Edits to a nanobody against Immunity protein 74

The starting design is a nanobody that sits against Immunity protein 74, from Bacillota, with its CDR3 loop along the target's N-terminal strand and CDR2 beside neighbouring loops. The structures and effects described here come from a computational model and remain unverified by experiment. Residues are numbered sequentially along each chain, without an antibody numbering scheme.

Target sequence: MKITGGSNYIKFDLENGYVLKANGEMLVGNKFAVYRDSMKFWEAPHQNEEITEAQIIDIIEKVKRNTSNGTVQILFD

Starting nanobody: QVQLQESGGGLVQAGGSLRLSCAASGGTDSILIMGWFRQAPGKEREFVAASSLKDPTPYYADSVRGRFTISRDNAKNTVYLEMNSLKPEDTAVYYCAASKDWTVDPDDREVYGFWGQGTQVTVSS

In CDR3, Trp102 and Val104 form backbone hydrogen bonds with the target's Gly5 and Ile3. Asp101 hydrogen-bonds to target Tyr9, while Asp108 and Glu110 form salt bridges with target Lys2. From CDR2, Lys54, Asp55 and Tyr59 meet the target's Met26, Asn30 and Thr71, respectively. Each trial edits the nanobody and is compared with the parent, the best design so far.

Trial 1 changes serine 52 to phenylalanine in CDR2 and is predicted to stabilize the complex. Serine makes no lasting contact, whereas the ring reaches the target's Asn30 and Val72, probably filling space between their loops. This design becomes the parent.

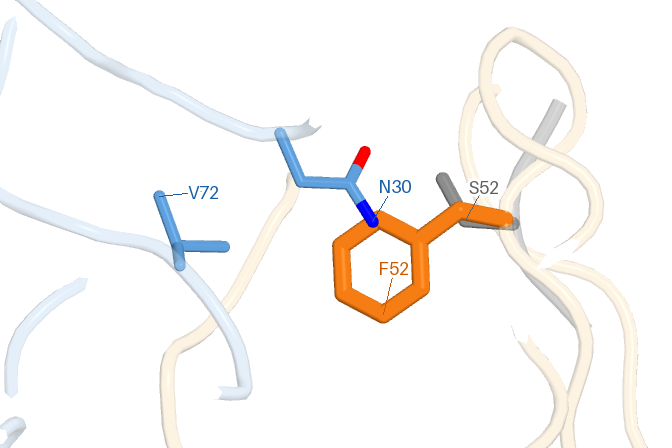
Serine 52 to phenylalanine beside Asn30 and Val72, with the old side chain gray, the new one orange and target residues blue. Throughout, dashed lines are the polar contacts of just the one model drawn; the description keeps to bonds found in a majority of the models.

In trial 2, aspartate 55 to leucine, in CDR2, is predicted to destabilize the complex and is discarded. Leucine stays against target Asn30 but exchanges Gly29 for Met26. A wholly nonpolar side chain may suit this polar loop poorly.

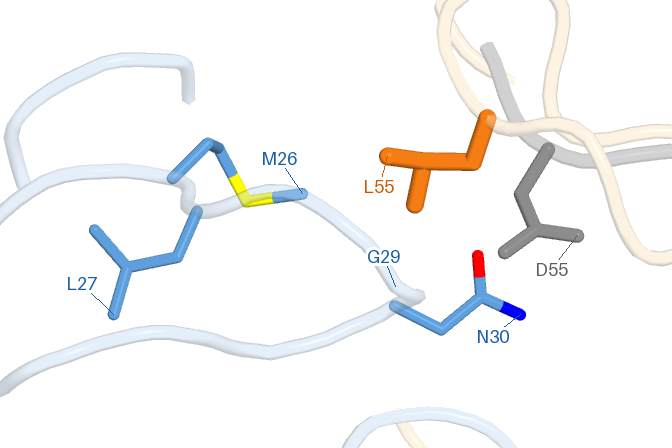
Aspartate 55 to leucine, with target Met26, Gly29 and Asn30.

Trial 3, tryptophan 102 to histidine in CDR3, is predicted to destabilize the complex greatly and is dropped. Tryptophan lies against the target's Ile3 to Gly6 and among hydrophobic Ile10, Met26, Phe32, Val72 and Ile74. With histidine, the model cannot place the nanobody reliably; the smaller, more polar ring presumably leaves this pocket underfilled.

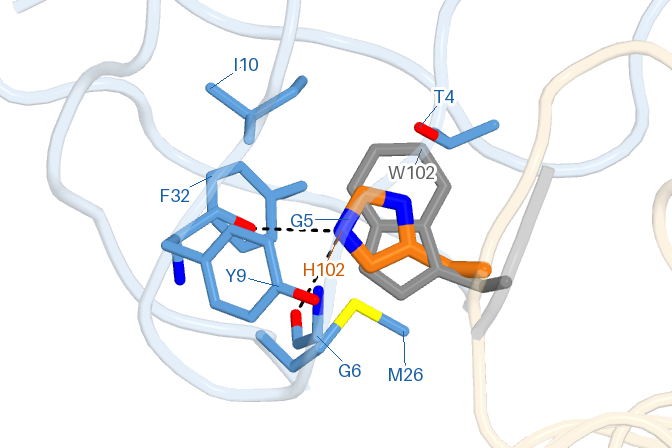
Tryptophan 102 to histidine, with target Gly5, Ile10, Met26 and Phe32.

Aspartate 101 to glutamate, the CDR3 edit of trial 4, is predicted to stabilize the complex greatly. Glutamate keeps the hydrogen bond to target Tyr9, settles against Thr4 and Gly5, and gains a salt bridge with Lys11. Its extra methylene apparently brings the charge within reach of the lysine. The edit joins the parent.

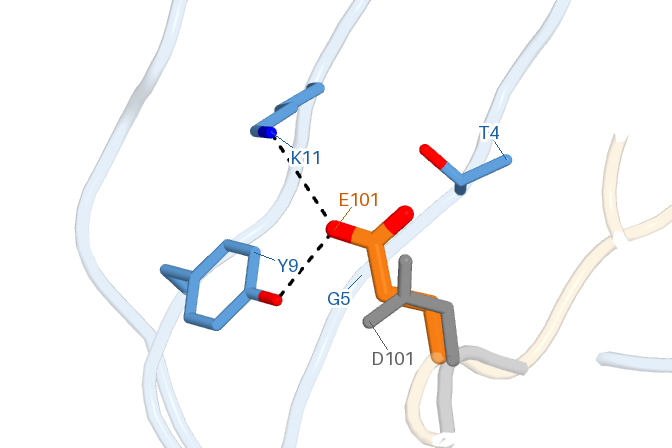
Aspartate 101 to glutamate, with target Thr4, Gly5, Tyr9 and Lys11.

Trial 5 changes aspartate 55 to tyrosine, leaves predicted stability about the same and is not kept. Tyrosine gives up target Gly29, contacts Met26, Asn30 and Val72, and hydrogen-bonds to the Lys31 backbone. Nanobody Lys54 and Trp102 also gain contacts. The polar bond may explain why tyrosine fares better than leucine, but the broader interface brings no net benefit.

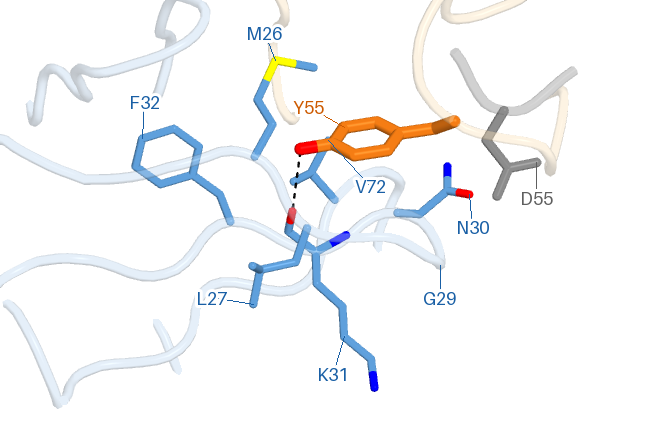
Aspartate 55 to tyrosine, with target Met26, Asn30, Lys31 and Val72.

For trial 6, tyrosine 59 to lysine in CDR2 is predicted to destabilize the complex, so tyrosine stays. Its ring rests against target Thr71 and it hydrogen-bonds to that residue's backbone, whereas flexible lysine finds no stable partner. Nanobody Leu32 and Phe52 lose contacts too, which a new bond from Asp55 to target Asn30 seemingly cannot offset.

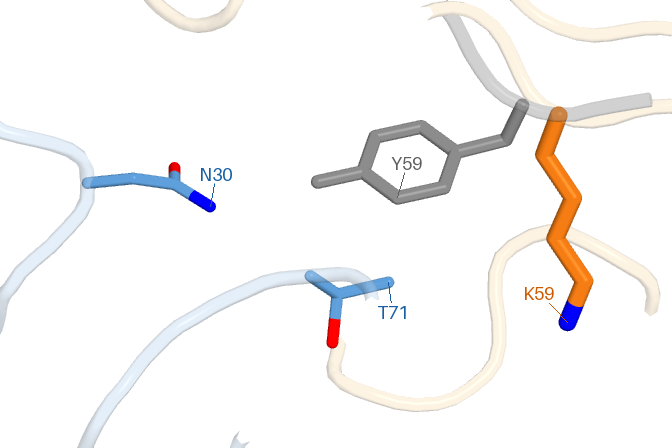
Tyrosine 59 to lysine, with target Asn30 and Thr71.

Trial 7 changes isoleucine 31 to leucine in CDR1 and is predicted to stabilize the complex; the edit is carried forward. Neither residue consistently touches the target, and nanobody Asp55 loses some packing against target Asn30. The contacts do not explain the gain.

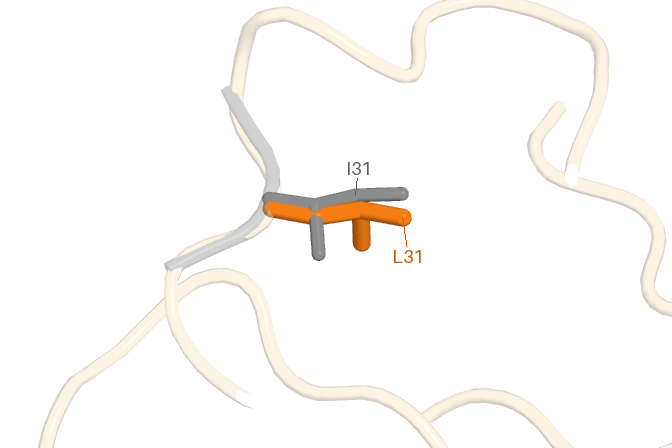
Isoleucine 31 to leucine, with no target residue close enough to be drawn.

In trial 8, tryptophan 102 to tyrosine is predicted to destabilize the complex severely and is discarded. Tyrosine keeps the backbone pairing with target Gly5 and bonds to the Tyr9 backbone, but loses Ile3, Ile10 and tryptophan's other hydrogen bonds to Gly5 and Gly6. Nanobody Asp55 also loses hydrogen bonds. A single ring seems unable to match the indole's bulk and bonding geometry.

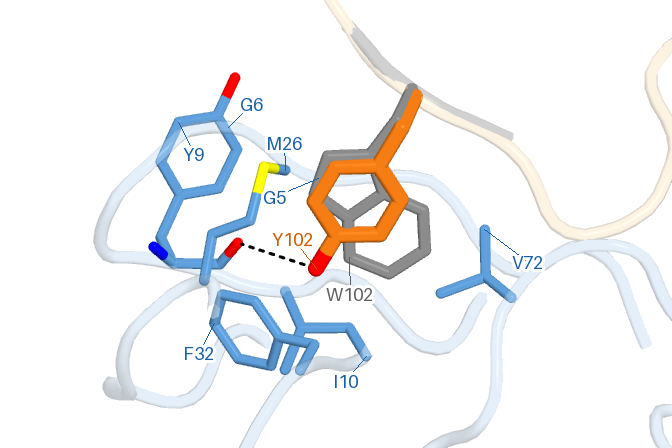
Tryptophan 102 to tyrosine, with target Gly5, Gly6, Tyr9, Ile10 and Phe32.

Valine 104 to threonine, in CDR3, makes no appreciable difference to predicted stability in trial 9, and the parent stands. Both residues lie against target Ile3 and use their backbones to bond with Ile3 and Thr71. Threonine's similar branched shape probably preserves the fit.

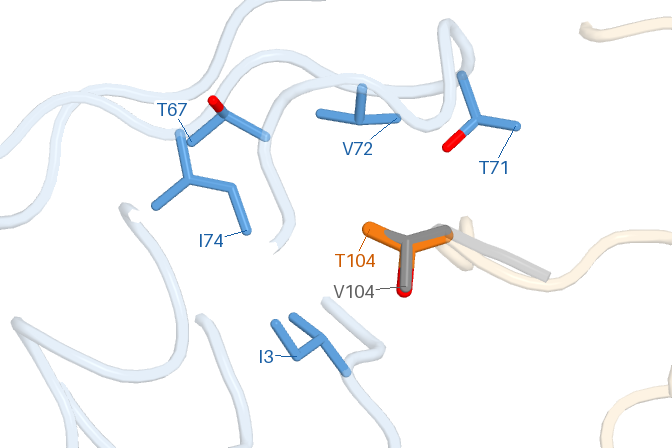
Valine 104 to threonine, with target Ile3, Thr71 and Ile74.

Trial 10, valine 104 to aspartate, is predicted to destabilize the complex greatly and is dropped. The local contacts survive, with an added hydrogen bond to the target's Ile3 backbone, while CDR2 rearranges its bonds around target Gly29 and Asn30. The likely cost is partly burying a charge beside hydrophobic Ile3, which neutral threonine avoids.

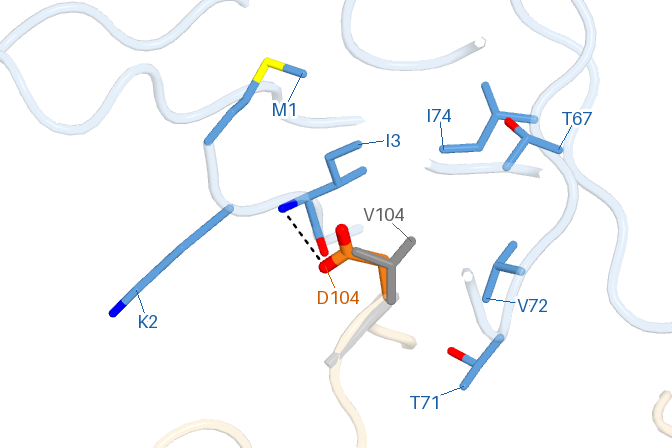
Valine 104 to aspartate, with target Lys2, Ile3, Thr71 and Ile74.

Phenylalanine 52 to tryptophan, in trial 11, is predicted to destabilize the complex and is not kept. In this parent, phenylalanine touches the target's Asn30, Thr71 and Val72. Tryptophan trades Thr71 for Met26, suggesting that the larger ring must sit differently to fit.

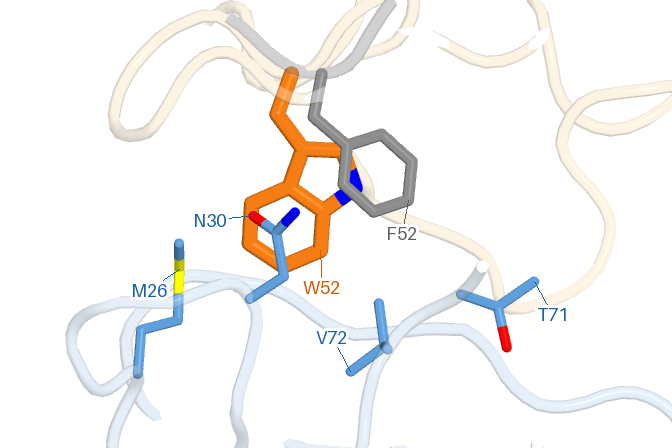
Phenylalanine 52 to tryptophan, with target Met26, Asn30, Thr71 and Val72.

Trial 12 changes valine 111 to proline in CDR3, with predicted stability essentially unchanged, and valine is retained. Proline rests against target Thr4, which valine only grazes. This peripheral contact appears to matter little.

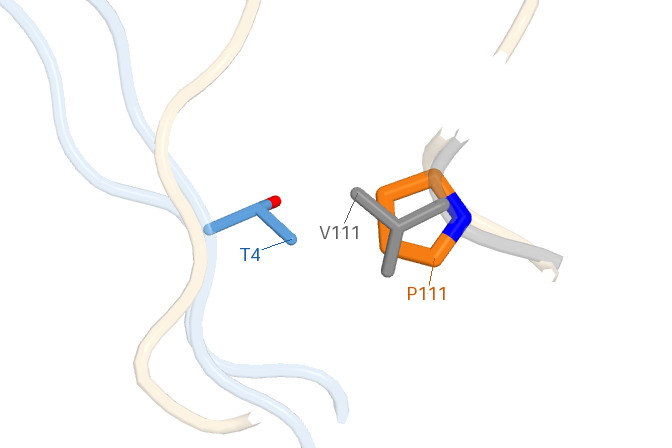
Valine 111 to proline, with target Thr4.

In trial 13, tryptophan 102 to isoleucine is predicted to destabilize the complex greatly and is discarded. No dependable binding arrangement emerges. Isoleucine lacks the indole's flat surface and hydrogen-bond donor, so hydrophobicity alone seems insufficient for the pocket by target Ile10 and Phe32.

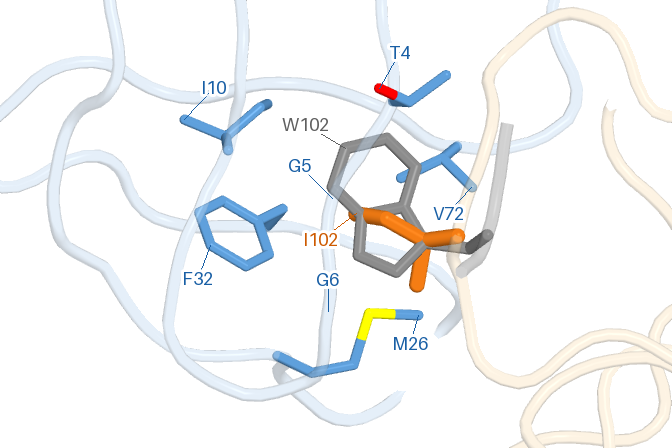
Tryptophan 102 to isoleucine, with target Gly5, Ile10, Met26 and Phe32.

Trial 14 changes glutamate 101 to threonine and is predicted to destabilize the complex severely, so glutamate remains. Threonine only brushes target Gly5 and Tyr9, losing the Tyr9 hydrogen bond and the Lys11 salt bridge. It appears to lack both the necessary length and the charge.

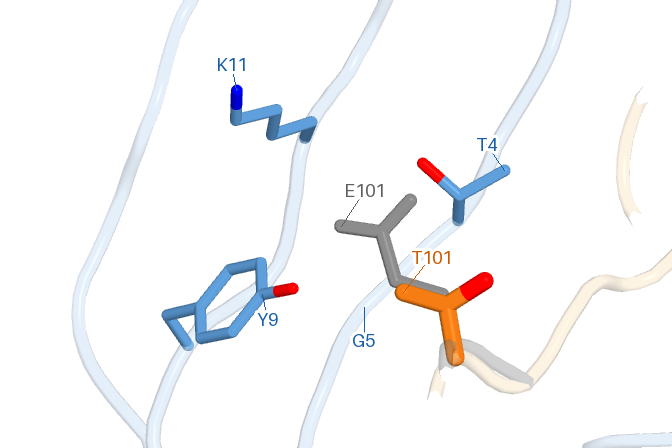
Glutamate 101 to threonine, with target Thr4, Gly5, Tyr9 and Lys11.

Tryptophan 102 to histidine, applied to the current parent in trial 15, is predicted to destabilize the complex greatly and is dropped. As in trial 3, the nanobody's placement becomes uncertain. The edits gained since then do not compensate for removing the indole.

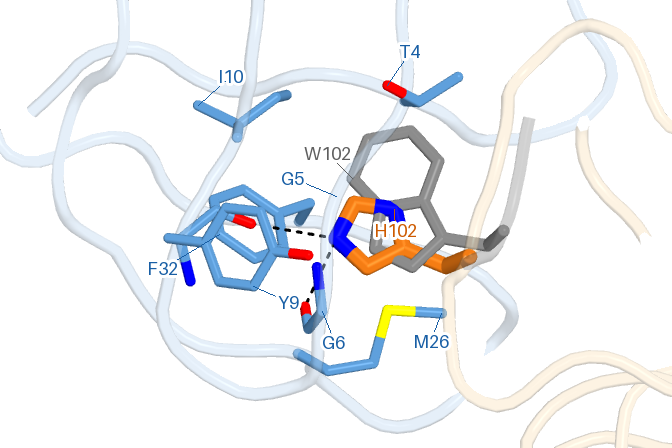
Tryptophan 102 to histidine, with target Gly5, Gly6, Ile10 and Phe32.

Trial 16, phenylalanine 52 to leucine, leaves the complex about as stable in the prediction, and the parent is unchanged. Leucine loses target Val72 but still spans Asn30 and Thr71. Neither an aromatic ring nor the Val72 contact therefore seems essential here.

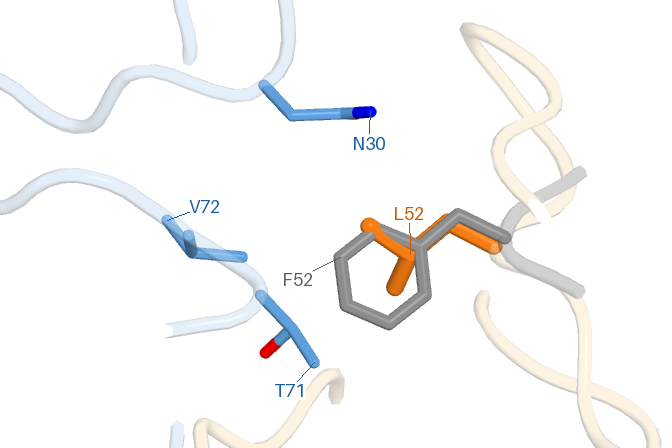
Phenylalanine 52 to leucine, with target Asn30, Thr71 and Val72.

In trial 17, phenylalanine 52 to isoleucine is predicted to destabilize the complex and is not kept. Isoleucine reaches only target Thr71. Nanobody Leu32 and Leu53 gain contacts, but Asp55 loses its bond to target Asn30 and Trp102 leaves Met26. Since leucine is tolerated, branching close to the backbone is the probable difficulty.

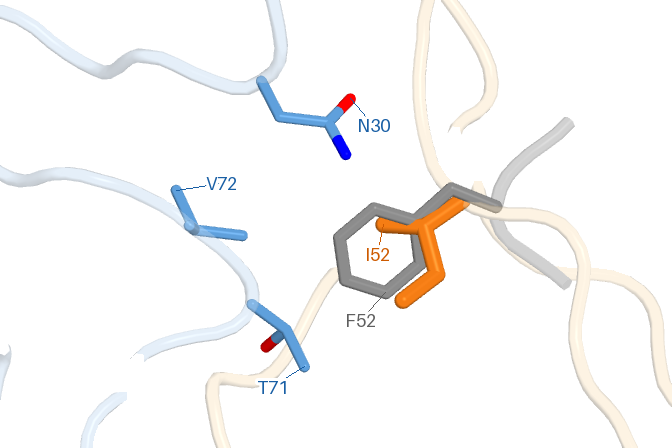
Phenylalanine 52 to isoleucine, with target Asn30, Thr71 and Val72.

Threonine 103 to isoleucine, the CDR3 edit of trial 18, is predicted to destabilize the complex and is discarded. The backbone bond to target Thr71 persists, but isoleucine has no hydroxyl to bond with the Ile3 backbone. That loss plausibly outweighs contacts gained by nanobody Trp102, Val104 and Asp108.

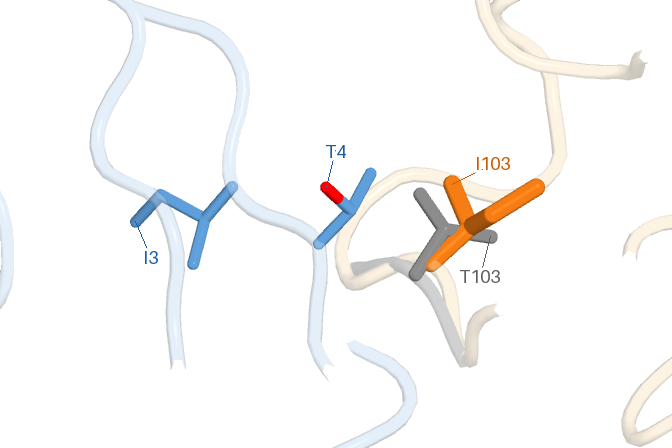
Threonine 103 to isoleucine, with target Ile3 and Thr4.

Trial 19 changes glutamate 101 to leucine, is predicted to destabilize the complex and is dropped. Leucine merely skims the target's Thr4, Gly5 and Tyr9 and cannot bond with Tyr9 or Lys11, reinforcing the case for a carboxylate. The contacts do not show why it costs less than threonine.

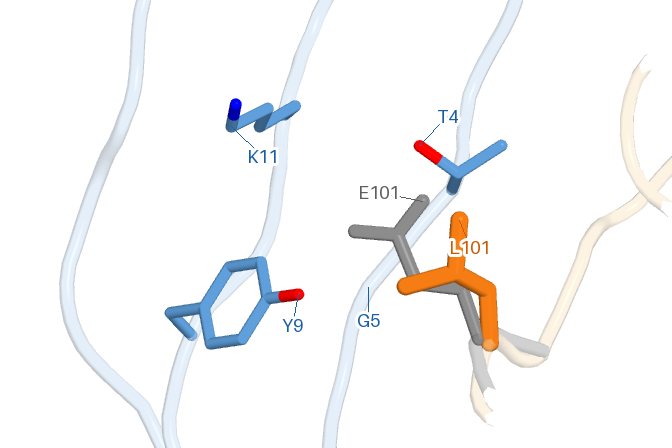
Glutamate 101 to leucine, with target Thr4, Gly5, Tyr9 and Lys11.

The best design overall is the parent formed in trial 7, combining serine 52 to phenylalanine, aspartate 101 to glutamate and isoleucine 31 to leucine. Its interface is modelled with confidence, and its complex is predicted to be far more stable than the starting one.

Final nanobody: QVQLQESGGGLVQAGGSLRLSCAASGGTDSLLIMGWFRQAPGKEREFVAASFLKDPTPYYADSVRGRFTISRDNAKNTVYLEMNSLKPEDTAVYYCAASKEWTVDPDDREVYGFWGQGTQVTVSS

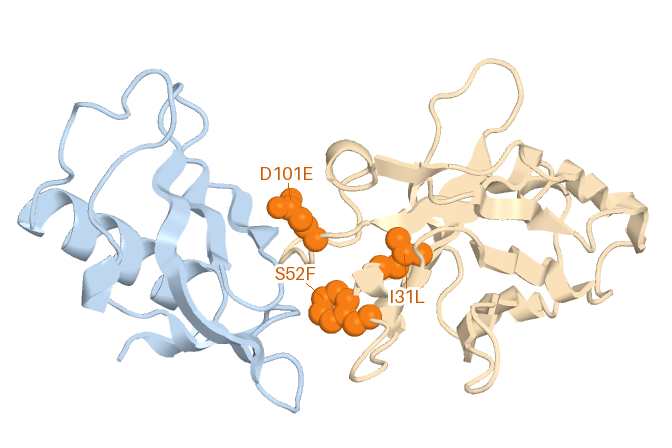
The whole final complex, with the target pale blue, the nanobody pale orange and the side chains that differ from the start as orange spheres.

Against this target, the predictions favor a CDR3 that pairs with the N-terminal strand and places tryptophan 102 among the target's Ile10, Met26, Phe32 and Val72. Position 101 does best with glutamate, which reaches target Tyr9 and Lys11. They also favor threonine's hydroxyl at 103 and a small, neutral, branched residue at 104. Nanobody Asp108 and Glu110 pair with target Lys2, although their contribution is untested.

In CDR2, the predictions favor phenylalanine or leucine at 52, spanning target Asn30 and Thr71, a hydrogen-bonding residue such as aspartate or tyrosine at 55, and tyrosine over lysine at 59. Leucine is preferred at 31 in CDR1, for no evident reason. They weigh most heavily against a smaller residue at 102, a short neutral one at 101 and a negative charge at 104, and they suggest that added contacts alone need not improve a design.